Changing a nanobody against a helix-turn-helix domain protein

The target is a helix-turn-helix domain protein: MNGELFHAAKANAGKGDPASAETAQLFDNKKNNAKAIAMKVVRCLHQHQQGLPATLIARAIREPRENVRPRCSDLVRDGICVKHPTQRYYNENKKPERIYVLKIHYERLYND

The starting nanobody, numbered sequentially along its chain: QVQLVESGGGLVQAGGSLRLSCAASGFSPSMFFAYWYRQAPGKEREWVAAILLFDGSTRYADSVKGRFTISRDNAKNTVYLQMNSLKPEDTAVYYCNVGSSEYGSGPPSYWGQGTQVTVSA

Predicted starting complex, target first:
Amino acid sequence: MNGELFHAAKANAGKGDPASAETAQLFDNKKNNAKAIAMKVVRCLHQHQQGLPATLIARAIREPRENVRPRCSDLVRDGICVKHPTQRYYNENKKPERIYVLKIHYERLYND
Amino acid sequence: QVQLVESGGGLVQAGGSLRLSCAASGFSPSMFFAYWYRQAPGKEREWVAAILLFDGSTRYADSVKGRFTISRDNAKNTVYLQMNSLKPEDTAVYYCNVGSSEYGSGPPSYWGQGTQVTVSA
């Protein structure tokens, strides 16, 4: 449901100061890019119901990991994704990464 | 819980070929990669090849590059190891497994019986 992503990335910029207006425009540009990436992340996770770490999501949607990881955190904060409580992905530097799963998939696949 | 069954081993002369199969059943959240390992008598188990299941990208141990090919058939839940130009030093029991590590390290939670490959001179 693409409409929920727009609510998840929503930012409030109700300031009247002219400097605030310039800051709000820059913030809105970042927010629009963030919404586009978040939609790609959700579409990717729909096709990988077991979940994926940010590294593999970034490969799949062809975005830098540094732009993808914050969107995964946003999606968790907003209740669209969960982080798997125990499973980890180990990247090529042998560092663990959290696995992000759409909440609808997690409830079906892991909460038996 | 995932169950993995290896097959396709046998006796073959040096220079020959074999195709190993790994049939998977069940589900695991850690199924990002499939791997082949092997263990020769008196030696430690060693990683041979890996495939990233969602995009098919592959990695190989140096000792088998250019001779072995890992592949998958997602419709059959099966992973393959095509072994060409076999050498006597490829003689081993071959095991498949699945995991969540790009570099194929870390012990799997279990090992099946594997499939014996014997390469005669």
């Amino acid at each position: 449901m693409n409409g929920e992503l727009f609510h998840a990335a929503k930012a409030n910029a109700g300031k009247g100061d002219p400097a605030s207006a310039e800051t709000a425009q820059l913030f809105d540009n970042k927010k629009n890019n963030a919404k586009a990436i978040a939609m790609k992340v959700v579409r990717c996770l729909h096709q990988h119901q077991q979940g994926l770490p940010a590294t593999l999501i970034a490969r799949a949607i062809r975005e830098p990991r540094e732009n993808v990881r914050p969107r995964c955190s946003d999606l968790v904060r907003d209740g669209i994704c969960v982080k798997h409580p125990t499973q980890r992905y180990y990247n090529e530097n042998k560092k663990p990464e959290r696995i992000y799963v759409l909440k609808i998939h997690y409830e079906r696949l892991y909460n038996d | 819980q995932v169950q993995l069954v290896e097959s396709g081993g046998g006796l073959v002369q040096a220079g020959g070929s074999l195709r190993l199969s790994c049939a998977a059943s069940g589900f695991s959240p850690s199924m990002f990669f499939a791997y082949w390992y092997r263990q020769a008598p008196g030696k430690e188990r060693e990683w041979v090849a890996a495939i990233l299941l969602f995009d098919g990208s592959t990695r190989y141990a140096d000792s088998v590059k250019g001779r072995f090919t890992i592949s998958r058939d997602n419709a059959k839940n099966t992973v393959y190891l095509q072994m060409n130009s076999l050498k006597p030093e490829d003689t081993a029991v071959y095991y498949c497994n699945v995991g969540s590590s790009e570099y194929g390290s870390g012990p799997p939670s279990y090992w099946g019986q594997g499939t014996q490959v014997t390469v005669s001179a």

All structures and binding outcomes here come from computed predictions, not from measurements.

Round 1. With R59G/Y103M, the complex seems far more loosely bound in the prediction, with no reliable pose. The binder's R59, in CDR2, only grazes target E92, while its Y103, in CDR3, rests against target K94. Glycine removes a side chain and methionine gives up a flat ring, and either could be responsible. The starting design remains the current lead.

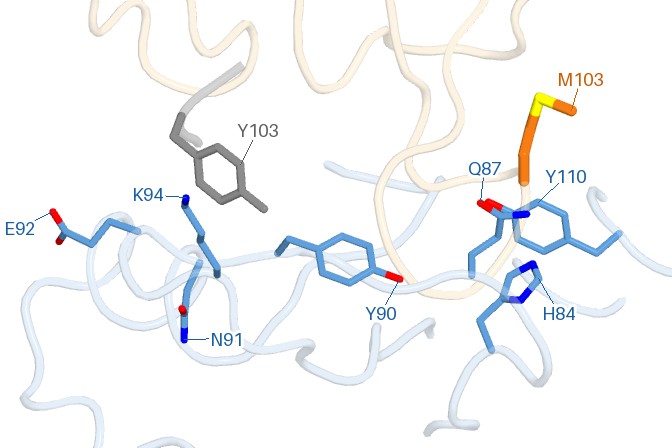
Y103M on the earlier pose near target Y90, E92 and K94, with the old side chain gray, the new one orange and target residues blue. The close-ups each come from a single predicted structure, whose polar contacts are dashed; the description keeps to bonds found in a majority of the models.

Round 2. From what the model says, F54Y/S100G likely diminishes binding sharply, leaving the pose uncertain. In CDR2, F54 lies against target H48, L52 and A60, a mostly nonpolar patch that may not welcome a hydroxyl. In CDR3, S100 hydrogen-bonds to the backbone of target R88 and pairs backbone to backbone with target Y90. Glycine lacks serine's hydroxyl and could loosen that pairing.

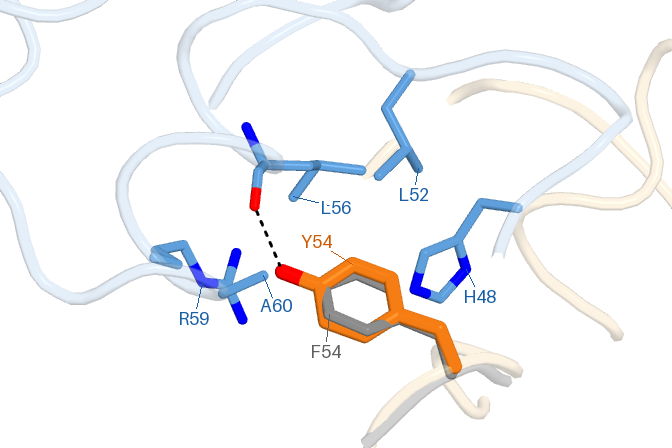
F54Y beside target H48, L52, L56, R59 and A60.

Round 3. The binder takes F27A/E102G. The predicted outcome is a steep decline, with no convincing docking. F27 in CDR1 leans on target Y110, which alanine would struggle to reach. E102 in CDR3 has a salt bridge to target R59, a hydrogen bond to target Y89 and a backbone pairing with target Y90. Both changes strip away a side chain, and their effects can't be separated.

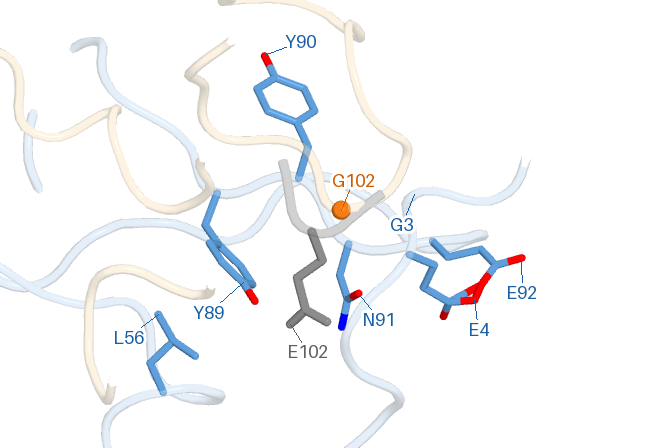
E102G near target Y89, Y90, N91 and E92.

Round 4. F33E probably impairs binding severely, and the model no longer places the nanobody with confidence. The original CDR1 phenylalanine packs against target Y89. As this is a single change, the position clearly matters to the prediction. My reading is that a carboxylate is a poor substitute for a ring against that tyrosine.

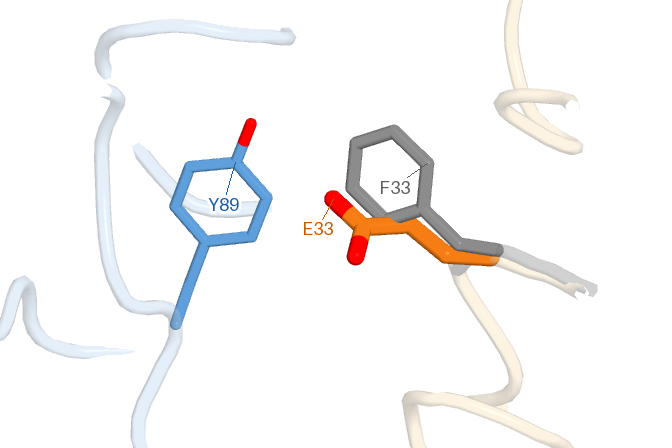
F33E on the earlier pose, next to target Y89.

Round 5. With S30D/F33N, the modelled complex looks much weaker and its arrangement is unclear. S30 in CDR1 hydrogen-bonds to target Q87, and aspartate replaces its hydroxyl with a charge. Asparagine again removes the ring facing target Y89. That fits round 4, though S30D may also contribute.

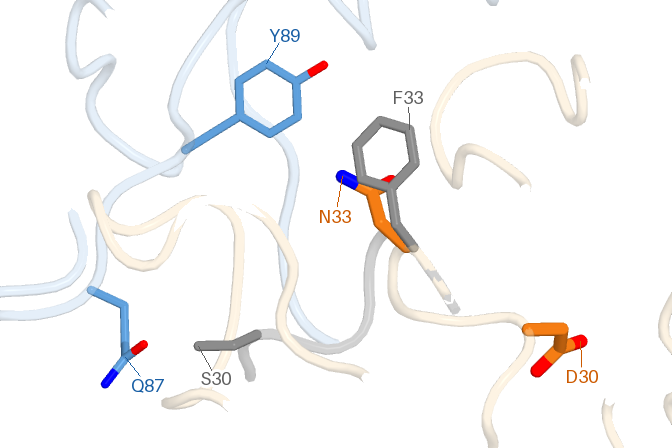
S30D/F33N on the earlier pose, with target Q87 and Y89.

Round 6. Going by the model, P29K/S100D likely weakens binding a great deal, and no dependable pose emerges. P29 in CDR1 sits against target Y110, and lysine trades its compact, rigid ring for a flexible, charged chain. Aspartate at 100 cannot normally donate a hydrogen bond, so it may be unable to engage the backbone of target R88 as serine does.

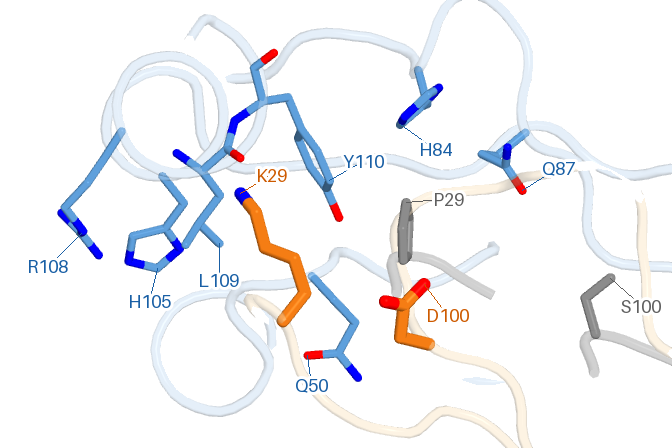
P29K/S100D on the earlier pose, with target H84, Q87, L109 and Y110 among the residues drawn.

Round 7. The next change is E102A, and the predicted result is an improvement. Alanine gives up the salt bridge to target R59 and the contacts with target Y89, but keeps the backbone pairing with target Y90 and the packing on target N91 and E92. It also removes a negative charge close to that E92, which plausibly outweighs the losses. Elsewhere, binder S57 now hydrogen-bonds to target R59, and binder P108 meets target Y90. This becomes the current lead.

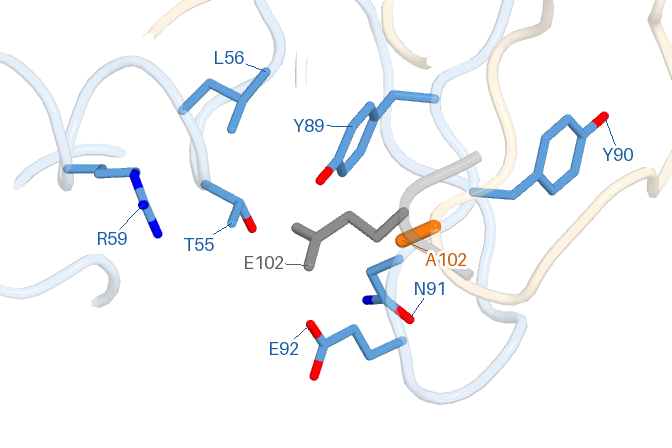
E102A among target R59, Y89, Y90, N91 and E92.

Round 8. S57D/P108V probably strengthens binding, according to the model. In CDR2, D57 turns serine's hydrogen bond with target R59 into a salt bridge and packs against both that arginine and target F6. In CDR3, V108 only brushes target Y90, where proline made fuller contact. Binder P29 also regains its contact with target Y110. The salt bridge is the tempting explanation, but it isn't isolated. Both changes join the current lead.

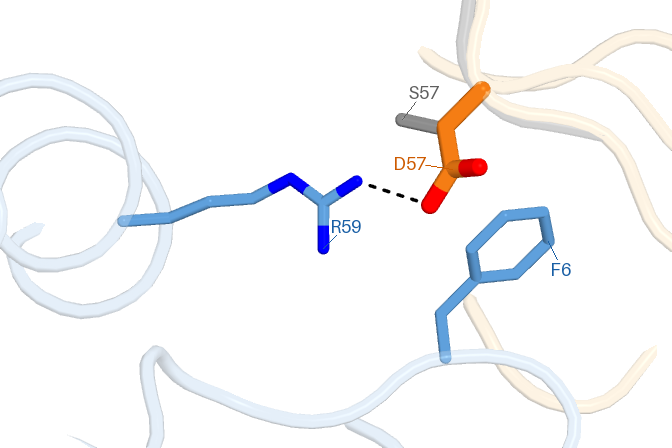
S57D beside target F6 and R59, with the old binder laid onto the new pose.

Round 9. With Y103R, the predicted complex seems far less stable and has no trustworthy pose. In the current lead, Y103 packs against target Y90 and K94. Arginine removes the aromatic ring and could bring a positive charge close to the lysine. Methionine in round 1 is neutral, so losing the ring is the common thread, although that round has a second change.

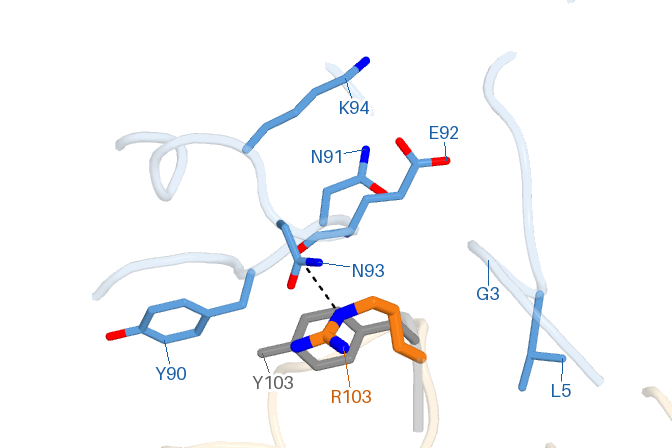
Y103R near target Y90, N91, E92 and K94.

Round 10. The model suggests that F33Y/F54I likely enhances binding. Y33 keeps the ring against target F6 and Y89 and adds a hydrogen bond to Y89. The smaller I54 still contacts target H48 and L56 but lets go of target L52, R59 and A60. Meanwhile, binder R59 loses a hydrogen bond to the backbone of target L5 and no longer sits close to the like-charged target R59. The new bond or the eased repulsion could explain the gain, and both changes are carried into the current lead.

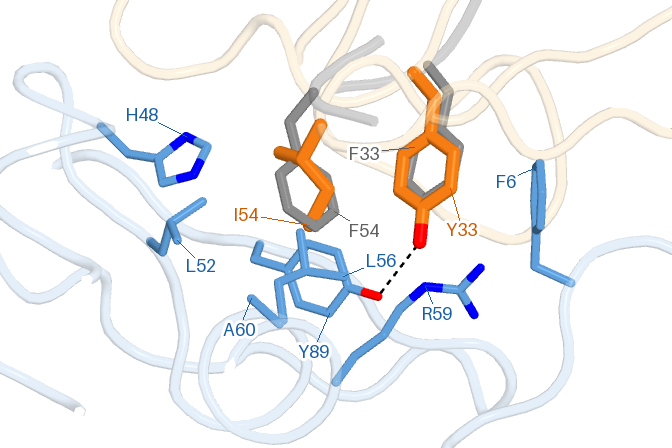
F33Y/F54I with target F6, H48, L52, L56, R59, A60 and Y89.

Round 11. The binder receives S28T/D57S, and predicted binding declines. Position 28 in CDR1 goes from glancing contact with target Q50 to no consistent contact. Serine at 57 falls back to a hydrogen bond with target R59, losing the salt bridge and the packing on target F6. Together with round 8, this points toward aspartate at 57, so the current lead keeps it.

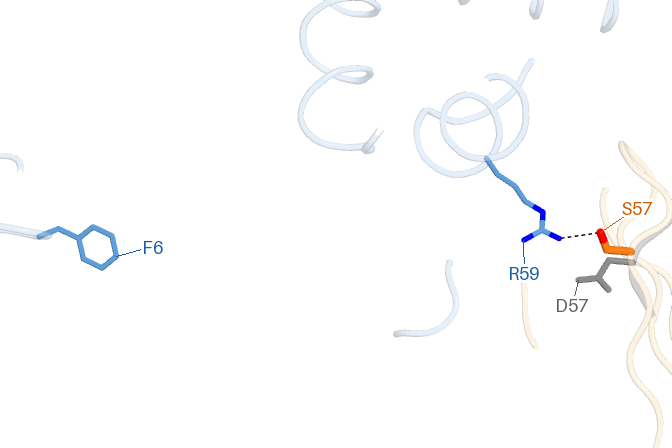
D57S next to target F6 and R59.

Round 12. D57N/A102Y probably costs a lot of binding in the model, and the pose shifts. Asparagine resembles aspartate in shape but lacks its charge, and it hardly reaches target R59. Y102 retains the backbone pairing with target Y90 and adds a hydrogen bond to target E92, but loses the packing on target N91. Binder Y103 also comes away from target Y90. The lost salt bridge, the extra bulk or both may be responsible.

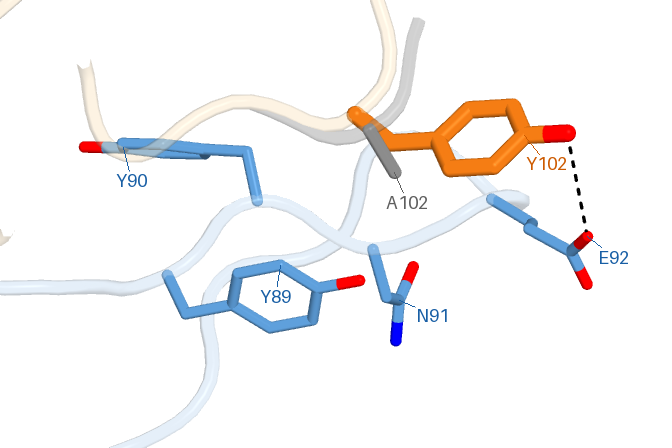
A102Y alongside target Y89, Y90, N91 and E92.

Round 13. With A50G/S100A, the computed complex appears much looser and cannot be placed reliably. A50 in CDR2 rests against target F6, and glycine removes its methyl group. Alanine at 100 is serine without the hydroxyl, so it cannot make a side-chain hydrogen bond to target R88. Both losses are small in size, and either may be costly.

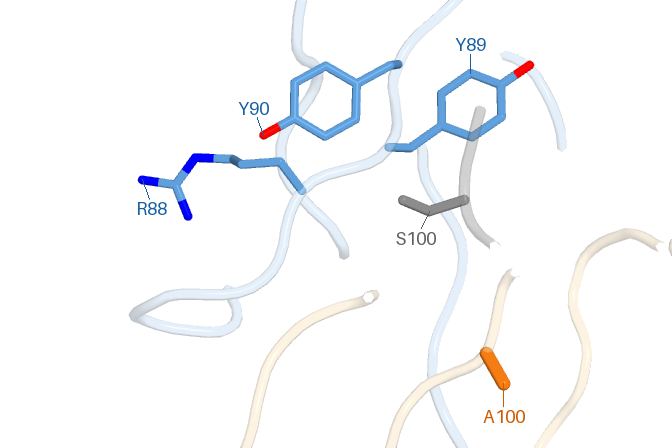
S100A on the earlier pose, by target R88, Y89 and Y90.

Round 14. By the model's account, P29I/S100D likely reduces binding greatly, leaving no clear pose. In the current lead, P29 nestles against target H84, Q87 and Y110. Isoleucine is nonpolar too, but has a different shape and does not constrain the loop as proline does. S100D is shared with round 6, which casts suspicion on it without clearing either replacement for P29.

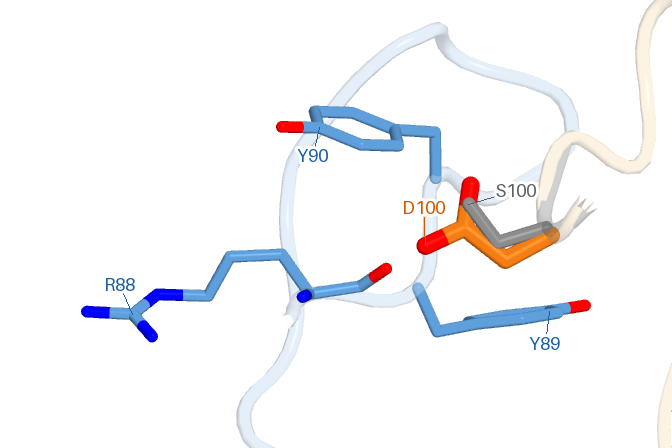
S100D on the earlier pose, facing target R88, Y89 and Y90.

Round 15. The changes are S100V/Y103W, and the computed outcome is a large decline with an unresolved pose. Valine adds branching and removes the hydroxyl where S100 meets the backbone of target R88 and Y90. Tryptophan keeps position 103 aromatic but may be too big for the site by target Y90 and K94. With S100 also changed, I can't judge tryptophan on its own.

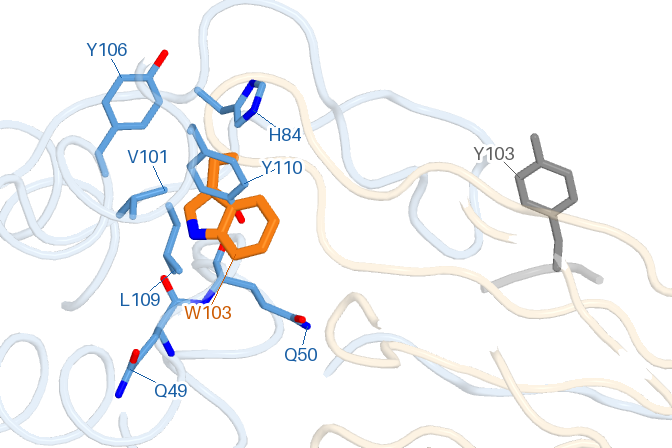
Y103W on the earlier pose, with target Q50, H84, L109 and Y110 among the residues drawn.

Round 16. L52W/G104Y probably harms binding badly, as the model finds no credible docking. Binder L52 in CDR2 fits against target F6, L56 and R59, where tryptophan may be crowded. G104 in CDR3 only skims target L5, and tyrosine there could add unwanted bulk or restrict the loop.

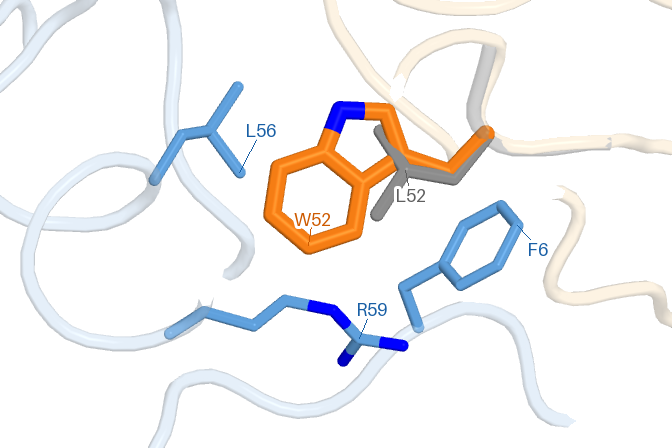
L52W on the earlier pose, among target F6, L56 and R59.

Round 17. With I51F/S100E, the predicted complex seems far weaker, again without a firm pose. I51 in CDR2 has minimal contact with target F6, so any effect of phenylalanine may come through the nanobody's own packing. Glutamate puts a long, charged side chain where serine bonds to the backbone of target R88.

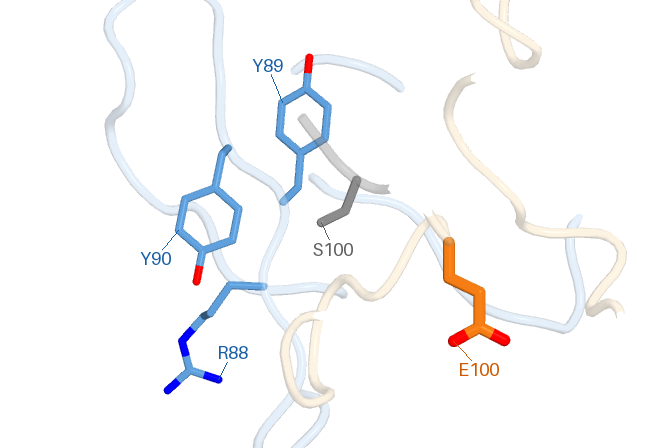
S100E on the earlier pose, near target R88, Y89 and Y90.

Round 18. From the prediction, P107I likely lowers binding drastically and leaves the pose in doubt. P107 in CDR3 packs against target Y90. Isoleucine could also offer nonpolar contact, so that alone doesn't explain the result. Proline may hold the loop in shape or sit better on the tyrosine ring.

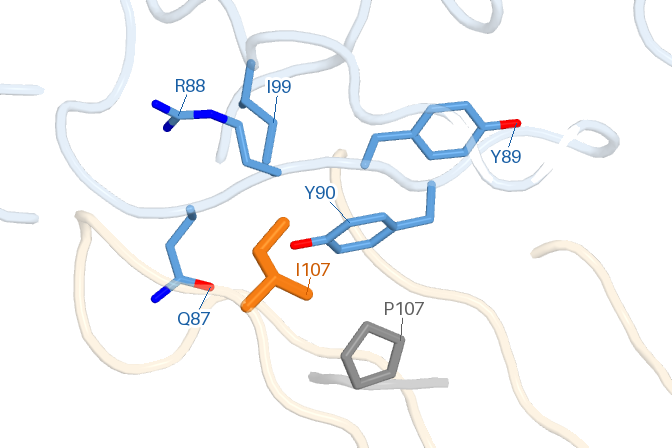
P107I near target Q87, R88, Y89, Y90 and I99.

The best design is the one from round 10, carrying F33Y/F54I/S57D/E102A/P108V. It is predicted to bind far better than the start, with a confidently modelled interface: QVQLVESGGGLVQAGGSLRLSCAASGFSPSMFYAYWYRQAPGKEREWVAAILLIDGDTRYADSVKGRFTISRDNAKNTVYLQMNSLKPEDTAVYYCNVGSSAYGSGPVSYWGQGTQVTVSA

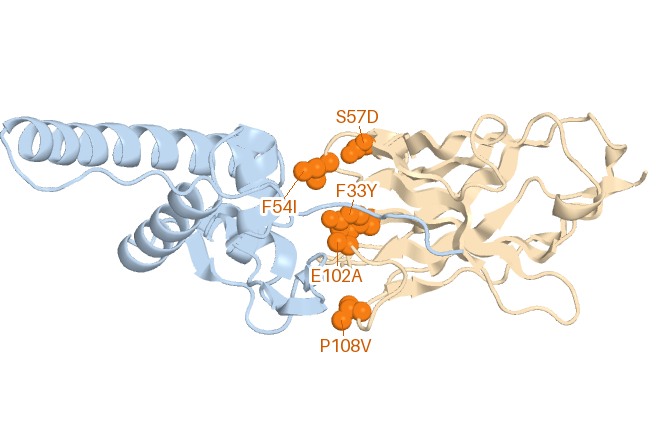
The whole final complex, with the target pale blue, the binder pale orange and side chains that differ from the start as orange spheres.

The predictions favor a binder that pairs its CDR3 backbone with the target strand at Y90, through binder positions 100 and 102. Keep serine at 100 for its hydrogen bond to the backbone of target R88. Every variant replacing it fares far worse, though always alongside another change. At 102, alanine is preferred to glutamate, probably because target E92 is so close. Binder Y103 and P107 both rest on target Y90, and Y103R and P107I are each predicted to be very damaging alone.

In CDR1, the predictions favor a ring at 33 against target F6 and Y89, with tyrosine adding a hydrogen bond. Binder F32 covers target L52, P53, L56, Y89 and I99, though it is never varied. Binder F27 and P29 lie against target Y110, and binder S30 bonds to target Q87. In CDR2, the favored design has modest nonpolar side chains, A50, L52 and I54, across target F6, H48 and L56. Its D55 and D57 both form salt bridges with target R59, and its framework W47 rests on target L5.

The clearest things to avoid, going by the model, are glutamate at binder positions 33 and 102, arginine at 103 and isoleucine at 107. Paired changes also argue, less firmly, against removing the charge at 57 or adding bulk at 52, 102 or 104.